The starting design is an antibody Fv, with heavy (HC) and light (LC) variable domains, directed at a DUF4351 domain-containing protein from Acaryochloris thomasi.

Target sequence: MKQSVIYQDIEGVGREKGRQEEGQSLVLRQLAHRFGKLPSVVHQRIKSLSLQQTEDLSIALLDITDLSALETWLQERL

Starting design: VH: QVQLTESGPGLVAPSQSLSITCTVSGFSLTSANMHWVRQPPGKGLEWLVVIYPGGETNYNSALKSRLSISKDNSKSQVFLKMNSLQTDDTAMYYCARELSNVYWGQGTTLTVSS VL: DIELTQSPATLSVTPGDSVSLSCRASQSVESDVHWYQQKSHESPRLLIKYASFRMSGIPSRFSGSGSGTDFTLSINSVETEDFGMYFCQQGTSDEETFGGGTKLEIK

This is the structural model for those sequences.
Amino acid sequence: MKQSVIYQDIEGVGREKGRQEEGQSLVLRQLAHRFGKLPSVVHQRIKSLSLQQTEDLSIALLDITDLSALETWLQERL
Amino acid sequence: QVQLTESGPGLVAPSQSLSITCTVSGFSLTSANMHWVRQPPGKGLEWLVVIYPGGETNYNSALKSRLSISKDNSKSQVFLKMNSLQTDDTAMYYCARELSNVYWGQGTTLTVSS
Amino acid sequence: DIELTQSPATLSVTPGDSVSLSCRASQSVESDVHWYQQKSHESPRLLIKYASFRMSGIPSRFSGSGSGTDFTLSINSVETEDFGMYFCQQGTSDEETFGGGTKLEIK
């Protein structure tokens, strides 16, 4: 029971981290498609986003029109 | 449409400095990444440097001590400077604009010779 | 730094042949590999972005595949305008690197 709960907790953390990393990679590819290669600071900030923040960015991308707007969006969520 | 034109001195003596200008049209330097890439005669491509829309830069670390990139957004010009030229700096020098696609200039030849 | 090794150095073929060009990275670059064509006396042209995304205007006989360290550019039924140099390029870090190139030449 306790060992099973621990394995479920570890697996759940691993699954969430995998979804976070996959979402970050997808968003980064979409942004690089629109704006070209991103500056390292911007890239690193996106890699630090939570799963929820990554999902929020994937929606906000629809309205982000340039790199400056992206940088502002990220700054507001430090 | 998107156009990039490199201009430079052509022939330079060893130990001197290079200054090359990339003049662009059809897009704003505030919206695109700009790269310099060189190609020695008969050899492959060597990436030198990028300047981002906001002015941030990344350099080829092997050459960073000798390279400087800058731009003038209002003149639509990107500048490459390279110090302490040697004969193995002889190459075609290209500027390139990167967004979703990459457009290259026709290049300008630099020969470093006594 | 990340080294890209292209093979073969030269590939001699007859128009109509299908070919594969290899690019291997010294460490994982995920899918951040891009393919360029350079014909004699011309500037490079981007063919494939992010390993497999064919750019607008590039013929469908060009395709790319791979991830991690091994990448392939495939040309199905080579045409005479395809002869020239092919370079892979990576951009996963602050520095970008090109491979040494593969020359595609007529047999």

All structures and binding effects described here are computed, and none has been checked by experiment. Numbering runs sequentially along each chain, and residues without an HC or LC prefix belong to the target.

The Fv sits over the target loop from G36 to P39 and its flanking helices. At the centre, K37 forms hydrogen bonds through its backbone with HC N33 and HC E98, and also bonds to the backbones of LC G91 and LC S93. HC Y52 lies against L38 and P39, HC P53 against L67, and HC L99 against F35. LC Y50 and LC F53 meet the helix at R29 and H33 respectively. LC D94 hydrogen-bonds to S40, while HC E56 sits near the similarly charged E71.

## Candidate 1: HC 52 and HC 99

HC Y52F + HC L99R is predicted to strengthen binding. Without its hydroxyl, the HC 52 ring keeps L38 and P39 and also meets K37. The arginine rests against F35 as the leucine did, and LC K49 gains a hydrogen bond to H33. Both mutations are carried forward, although their separate contributions are unknown.

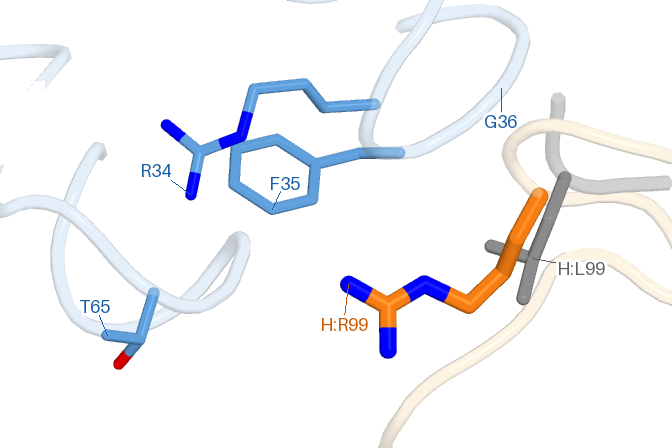
HC L99R, with the old side chain in gray, the new one in orange, and target residues R34, F35, G36 and T65 in blue. Throughout, dashed lines are the polar contacts of just the one model drawn; a bond that most other predictions lack is treated as absent in the text.

## Candidate 2: HC 33 and LC 96

With HC N33D + LC E96S, computed binding goes down sharply. HC N33 had bonded to the K37 backbone, while LC E96 only grazed that residue. The candidate cannot be placed reliably on the target, so its contacts are unknown. One possible cause is that aspartate lacks the hydrogen-bond donor of asparagine.

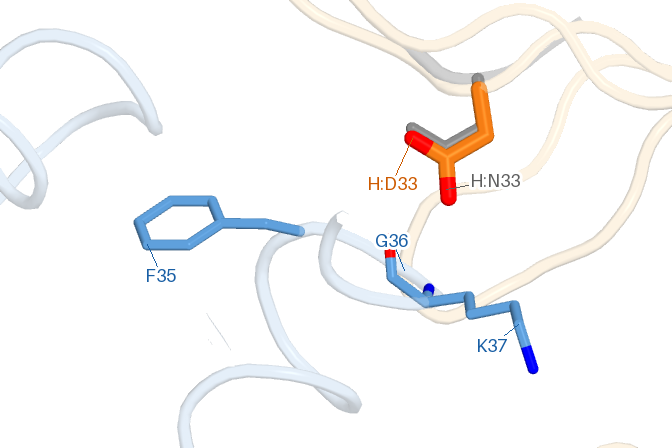
HC N33D, superimposed on the earlier design's pose, beside F35, G36 and K37.

## Candidate 3: HC 98 and LC 96

HC E98F + LC E96G comes out far behind in the prediction. Again, no dependable binding arrangement emerges. HC E98 had lain against G36 and bonded to the K37 backbone, a bond that a phenyl ring cannot supply. LC E96 made little contact, but a glycine there might also loosen its loop.

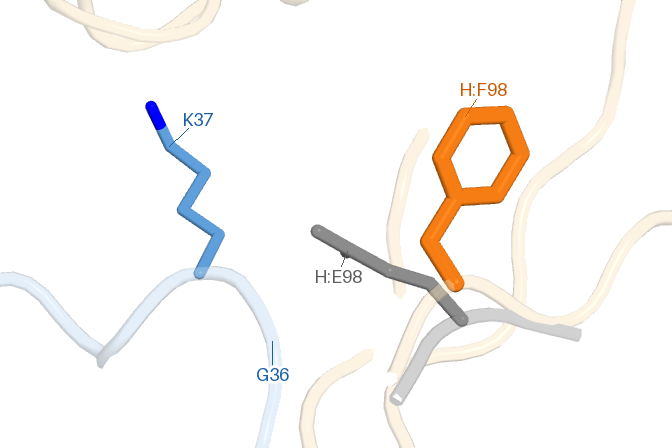
HC E98F, superimposed on the earlier design's pose, beside G36 and K37.

## Candidate 4: HC 56 and HC 100

HC E56R + HC S100L is predicted to weaken binding greatly. The arginine keeps P39, adds V41 and replaces the like-charge pairing with a salt bridge to E71. The leucine presses on H33, which the serine only brushed. HC R99 gains a bond to the R34 backbone, while LC K49 loses its bond to H33. These mostly favorable-looking changes do not explain so large a decline.

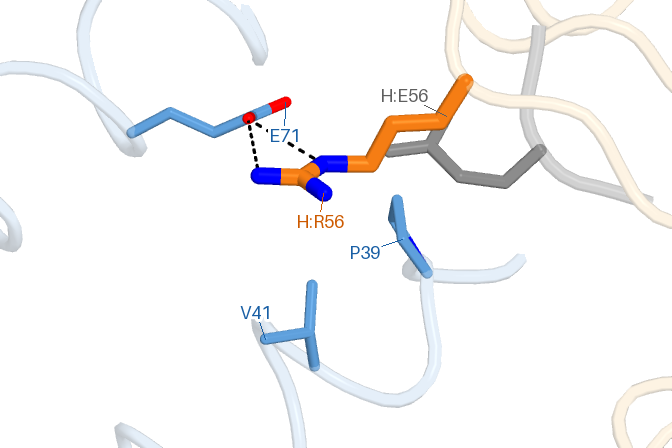
HC E56R with target residues P39, V41 and E71.

## Candidate 5: LC 50 and LC 92

Computed binding goes up with LC Y50L + LC T92R. Where the tyrosine touched only R29, the leucine lies against R29, A32 and H33, and its backbone bonds to R29. The smaller, branched side chain may fit the helix surface more closely. LC R92 just reaches K37 and H43, whereas the threonine had no lasting contact. LC S52 also gains a bond to R29, and HC E98 and LC E96 close in on K37. Both mutations join the best design so far.

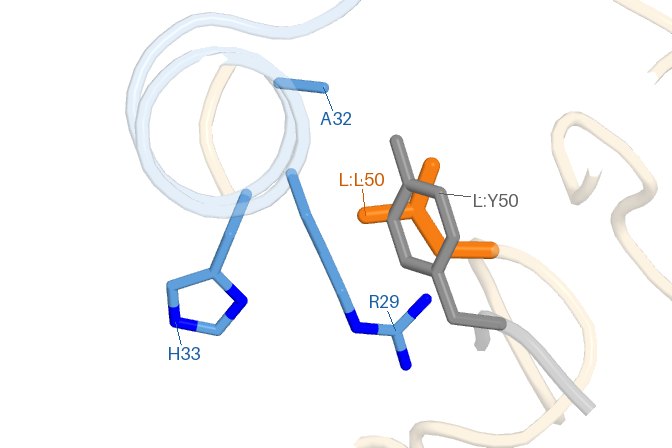
LC Y50L with target residues R29, A32 and H33.

## Candidate 6: HC 99

HC R99Y leaves computed binding essentially unchanged. In the best design so far, the arginine contacts F35, pairs backbone to backbone with G36 and bonds to the T65 backbone. Tyrosine retains only the F35 contact, which suggests that covering this ring matters more than those bonds. The arginine stays.

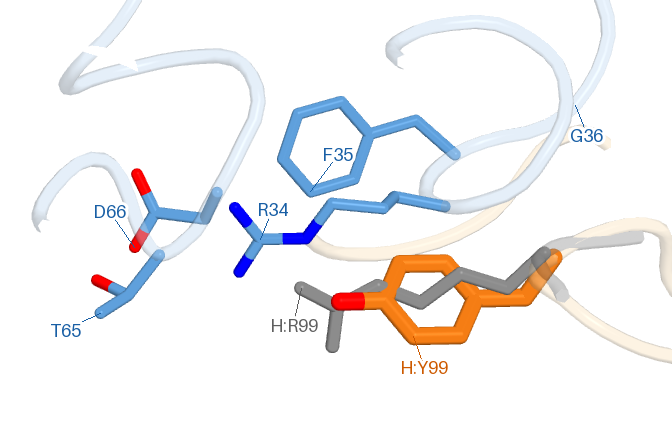
HC R99Y near R34, F35, G36, T65 and D66.

## Candidate 7: HC 53 and LC 94

HC P53V + LC D94R comes out behind in the prediction. Valine meets L67 as proline did, and LC 94 remains at the fringe of K37 and S40. Elsewhere, backbone bonds from HC R99 to G36 and from HC S100 to R34 disappear. Losing proline's rigidity or placing a positive charge near K37 could have shifted the fit.

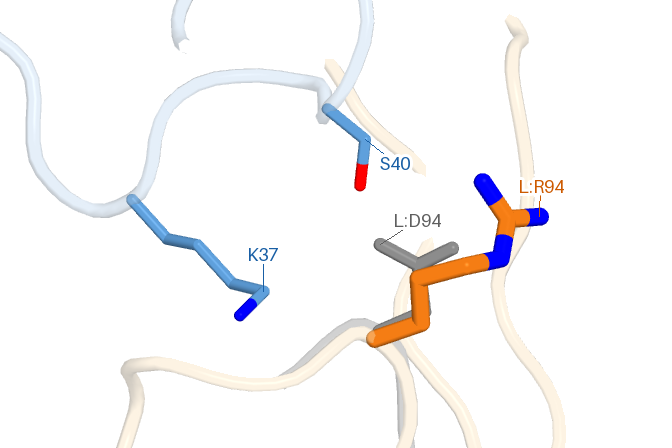
LC D94R with target residues K37 and S40.

## Candidate 8: HC 98 and LC 92

Computed binding goes down steeply with HC E98R + LC R92K. HC 98 gives up its bond to the K37 backbone and its close fit against G36 and K37, and now merely skims F35 and G36. LC 92 remains peripheral, and HC E56 gains contact with P39. The charge reversal beside K37 is the likelier cause, though it is not tested alone.

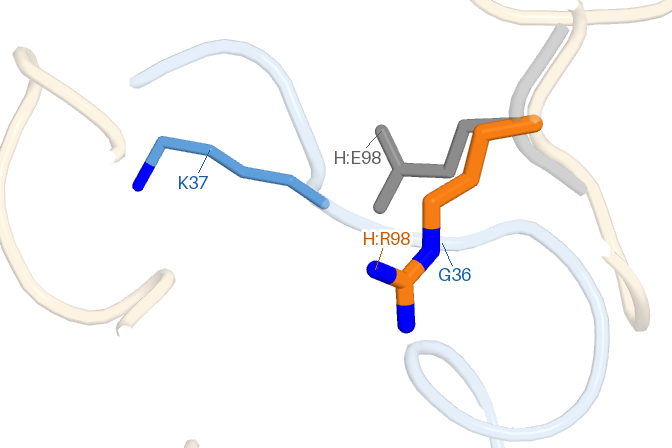
HC E98R with target residues G36 and K37.

## Candidate 9: HC 99 and LC 50

HC R99Y + LC L50V is predicted to weaken binding. Tyrosine keeps F35 and the T65 bond but loses the G36 bond, and valine reaches the same residues as leucine. LC E30 and LC R92 gain bonds to H43 and LC S31 meets R29, but LC K49 loses its bond to H33. Since HC R99Y alone was neutral, the shorter valine, or its combination with tyrosine, is probably responsible.

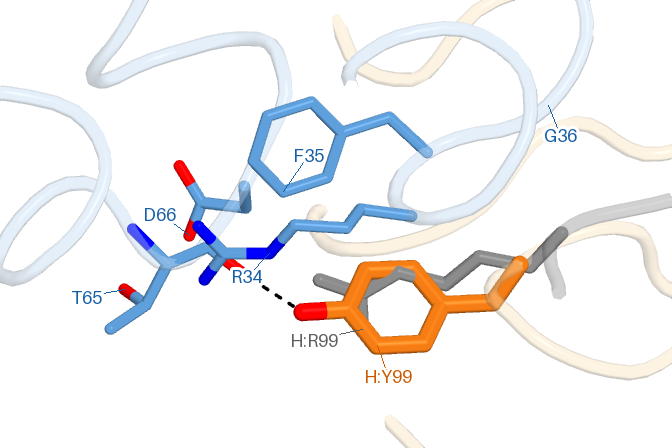
HC R99Y shown with R34, F35, G36, T65 and D66.

## Candidate 10: LC 91

LC G91N comes out ahead in the prediction. The backbone bond to K37 persists, and the position now has a side chain to lay against that lysine. Next door, LC R92 gains a backbone bond to K37 and both bonds to and rests against H43, while HC E98 and LC E96 lose their close contact with K37. Asparagine appears to fill available space and settle the loop, and it is carried forward.

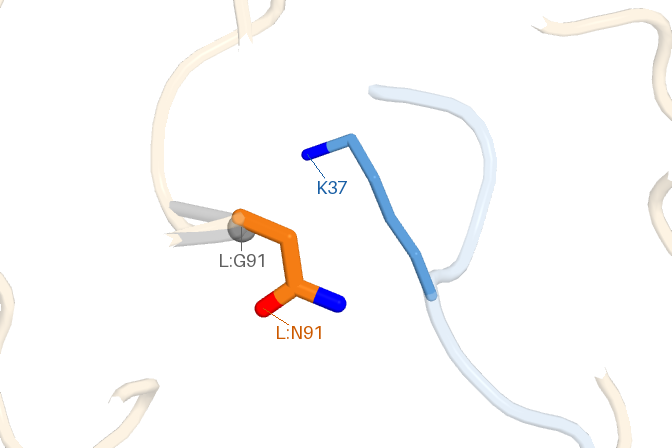
LC G91N with target residue K37.

## Candidate 11: LC 92

LC R92H is about level with the best design so far in the prediction. Histidine keeps the backbone bond to K37 but drops both interactions with H43, and LC S52 loses its bond to R29. Those lost contacts therefore seem to contribute little. The mutation is not kept.

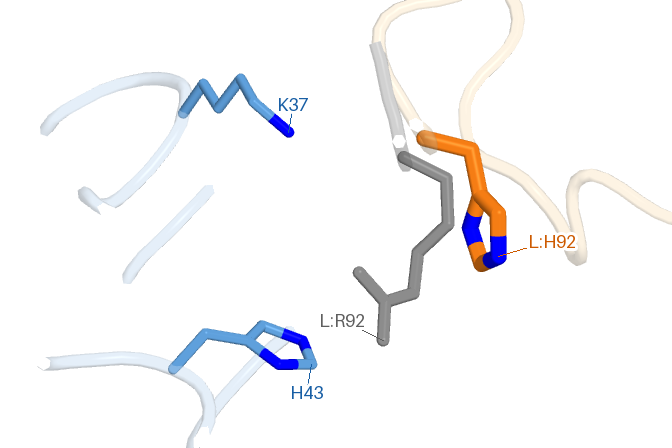
LC R92H with target residues K37 and H43.

## Candidate 12: HC 52

With HC F52V, computed binding goes down by a wide margin. The ring had spanned K37, L38 and P39, whereas valine finds no stable contact. HC P53 also leaves L67 and HC R99 loses its G36 bond, losses that a new bond from LC E30 to H43 does not offset. The ring seems to support the seating of neighboring HC residues.

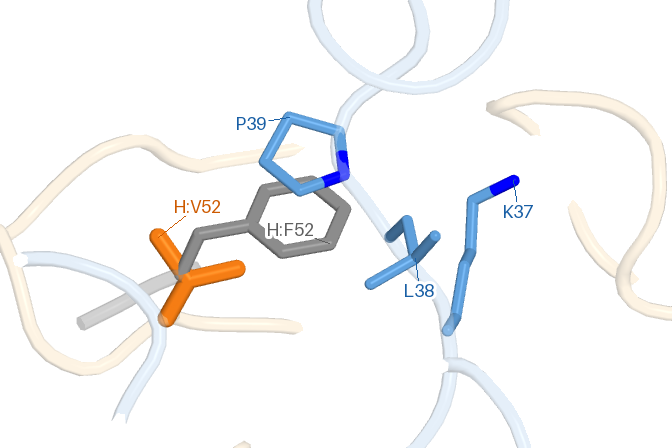
HC F52V with target residues K37, L38 and P39.

## Candidate 13: HC 52 and LC 93

HC F52L + LC S93I falls far behind in the prediction. Leucine reaches only P39 of the ring's three partners, while isoleucine preserves the LC 93 backbone bond to K37. HC P53 again leaves L67, and HC R99 loses its bonds to G36 and T65. The resemblance to HC F52V suggests that hydrophobicity alone cannot replace a broad aromatic face.

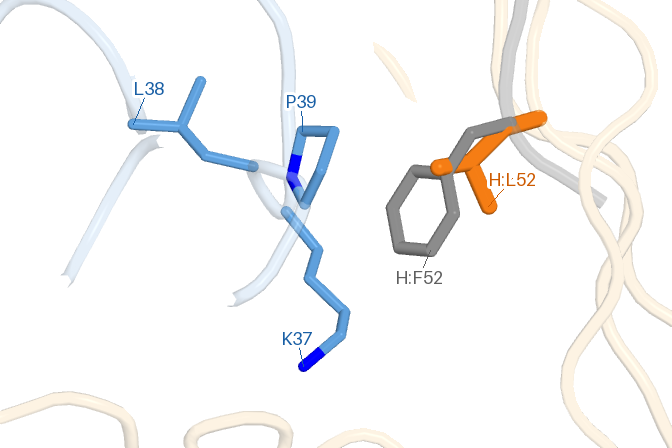
HC F52L with target residues K37, L38 and P39.

## Candidate 14: LC 30

LC E30N makes no appreciable difference to computed binding. The glutamate only grazed K47, and the asparagine has no consistent partner. LC R92 loses its hold on H43, another hint that this contact is dispensable. The glutamate is retained.

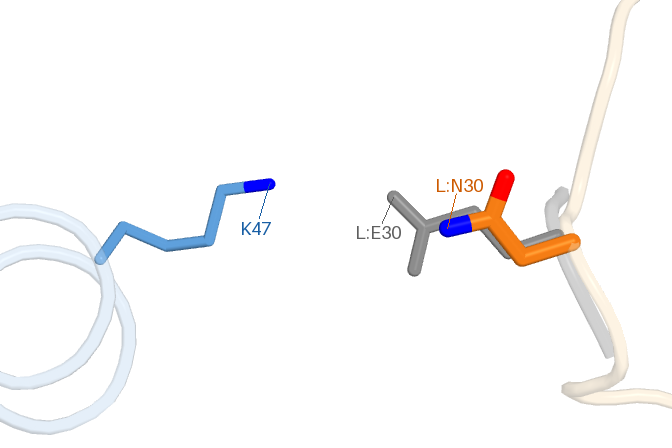
LC E30N with target residue K47.

## Candidate 15: HC 99

HC R99Y, now in a design carrying LC N91, is again predicted to leave binding about the same. As before, tyrosine covers F35 but lacks the arginine's bonds to G36 and T65, so the position seems to tolerate either large side chain. The best design so far keeps arginine.

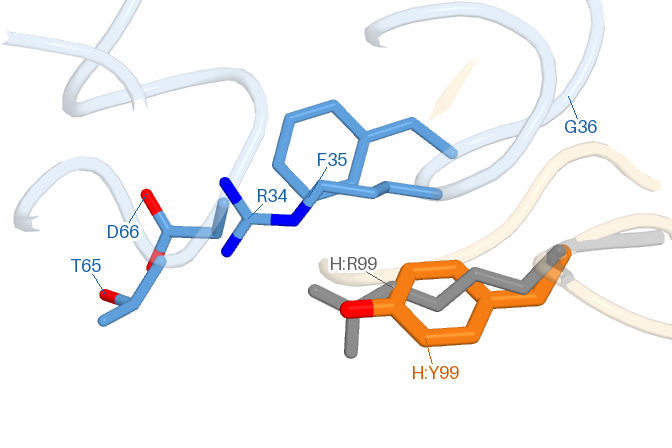
HC R99Y alongside R34, F35, G36, T65 and D66.

## Candidate 16: HC 33 and LC 91

HC N33F + LC N91Y is predicted to weaken binding severely. Phenylalanine trades the bond to the K37 backbone for nonpolar contact with K37 and L67, while tyrosine loses the LC 91 backbone bond and scarcely reaches K37. HC F52 parts from L38, HC P53 from L67, and HC R99 from F35. New contacts form between HC E98 and K37, LC E30 and H43, and LC R92 and the L38 backbone, but they do not compensate. Two added rings probably overcrowd the space around K37.

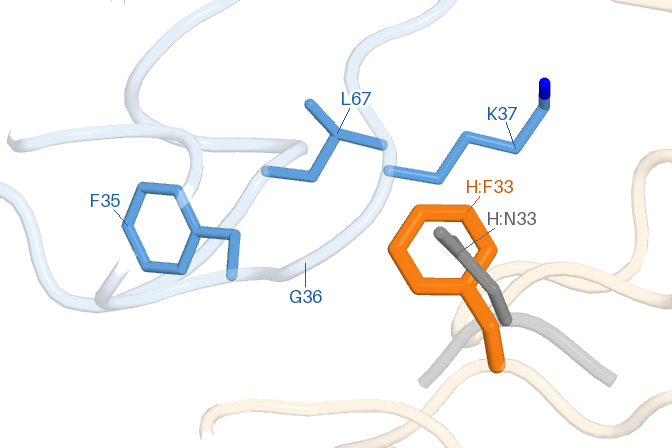
HC N33F with target residues F35, G36, K37 and L67.

## Candidate 17: HC 53 and LC 52

Computed binding goes down with HC P53L + LC S52R. Leucine still meets L67, but the serine's hydrogen bond to R29 gives way to two positive charges in close proximity. LC L50 no longer rests against R29, and HC R99 loses its T65 bond. Repulsion is a plausible cause, although removing the proline may contribute.

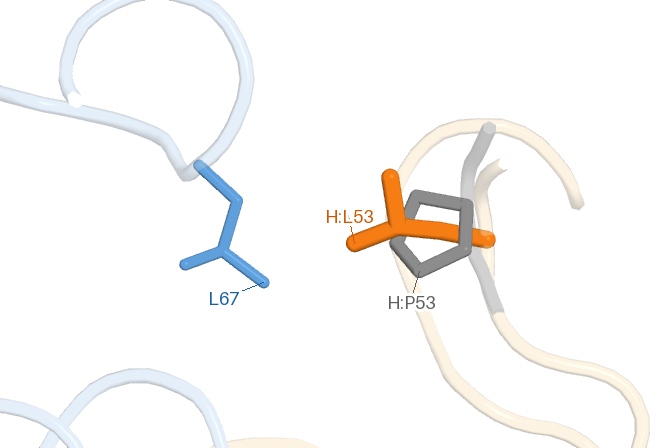
HC P53L with target residue L67.

## Candidate 18: HC 100

HC S100T comes out roughly even in the prediction. Serine lightly touched H33 and R34, whereas threonine bonds to the R34 backbone through both its own backbone and its side chain. HC R99 loses its G36 bond, so gain and loss may cancel. The mutation is not adopted.

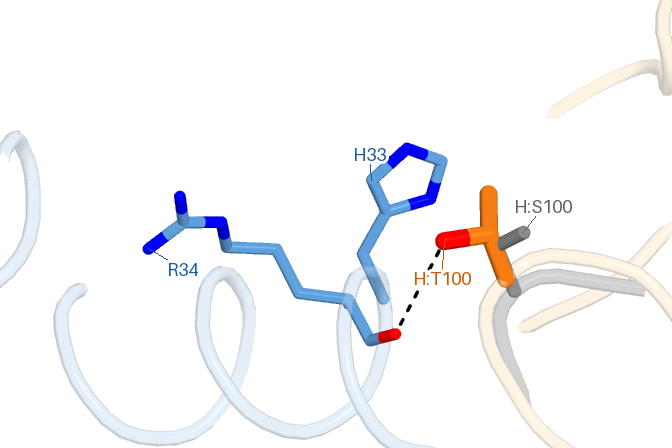
HC S100T with target residues H33 and R34.

## The resulting design

The best design overall is candidate 10, which carries HC Y52F + HC L99R + LC Y50L + LC G91N + LC T92R. It comes out far ahead of the starting design in the prediction, and its interface is modeled with confidence.

Final design: VH: QVQLTESGPGLVAPSQSLSITCTVSGFSLTSANMHWVRQPPGKGLEWLVVIFPGGETNYNSALKSRLSISKDNSKSQVFLKMNSLQTDDTAMYYCARERSNVYWGQGTTLTVSS VL: DIELTQSPATLSVTPGDSVSLSCRASQSVESDVHWYQQKSHESPRLLIKLASFRMSGIPSRFSGSGSGTDFTLSINSVETEDFGMYFCQQNRSDEETFGGGTKLEIK

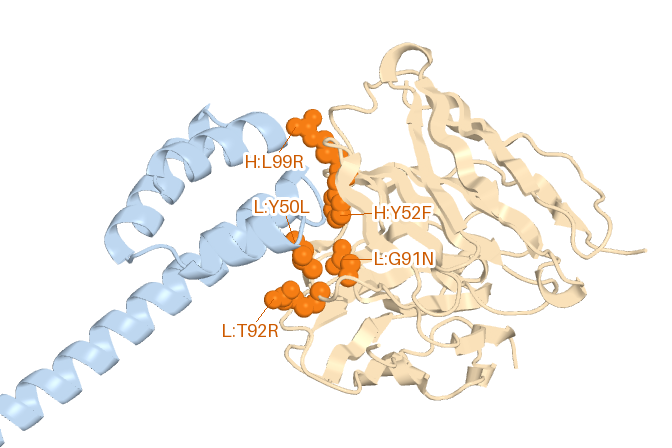
The whole final complex, with the target in pale blue, the binder in pale orange, and side chains that differ from the start as orange spheres.

Above all, the predictions favor a binder that surrounds K37 and its loop with hydrogen bonds and an aromatic face. HC N33 and HC E98 supply polar groups to the K37 backbone, the backbones of LC 91 to 93 add further bonds, and asparagine at LC 91 adds side-chain contact. At HC 52, phenylalanine fares best, covering K37, L38 and P39.

Around this core, the predictions favor leucine at LC 50 against R29, A32 and H33, with LC K49 and LC F53 also engaging H33. They accept arginine or tyrosine at HC 99 over F35. Proline at HC 53 and serine at LC 52 are best left in place, although their replacements were tested only in pairs. LC 30, LC 92 and HC 100 each tolerate a polar substitution.

The changes to avoid are smaller aliphatic residues at HC 52 and, on the evidence of paired mutations, loss of the polar groups at HC 33 or HC 98, added rings at HC 33 and LC 91, and positive charge at LC 52 beside R29. Extra contacts at the rim, even a salt bridge to E71, do not guarantee stronger predicted binding.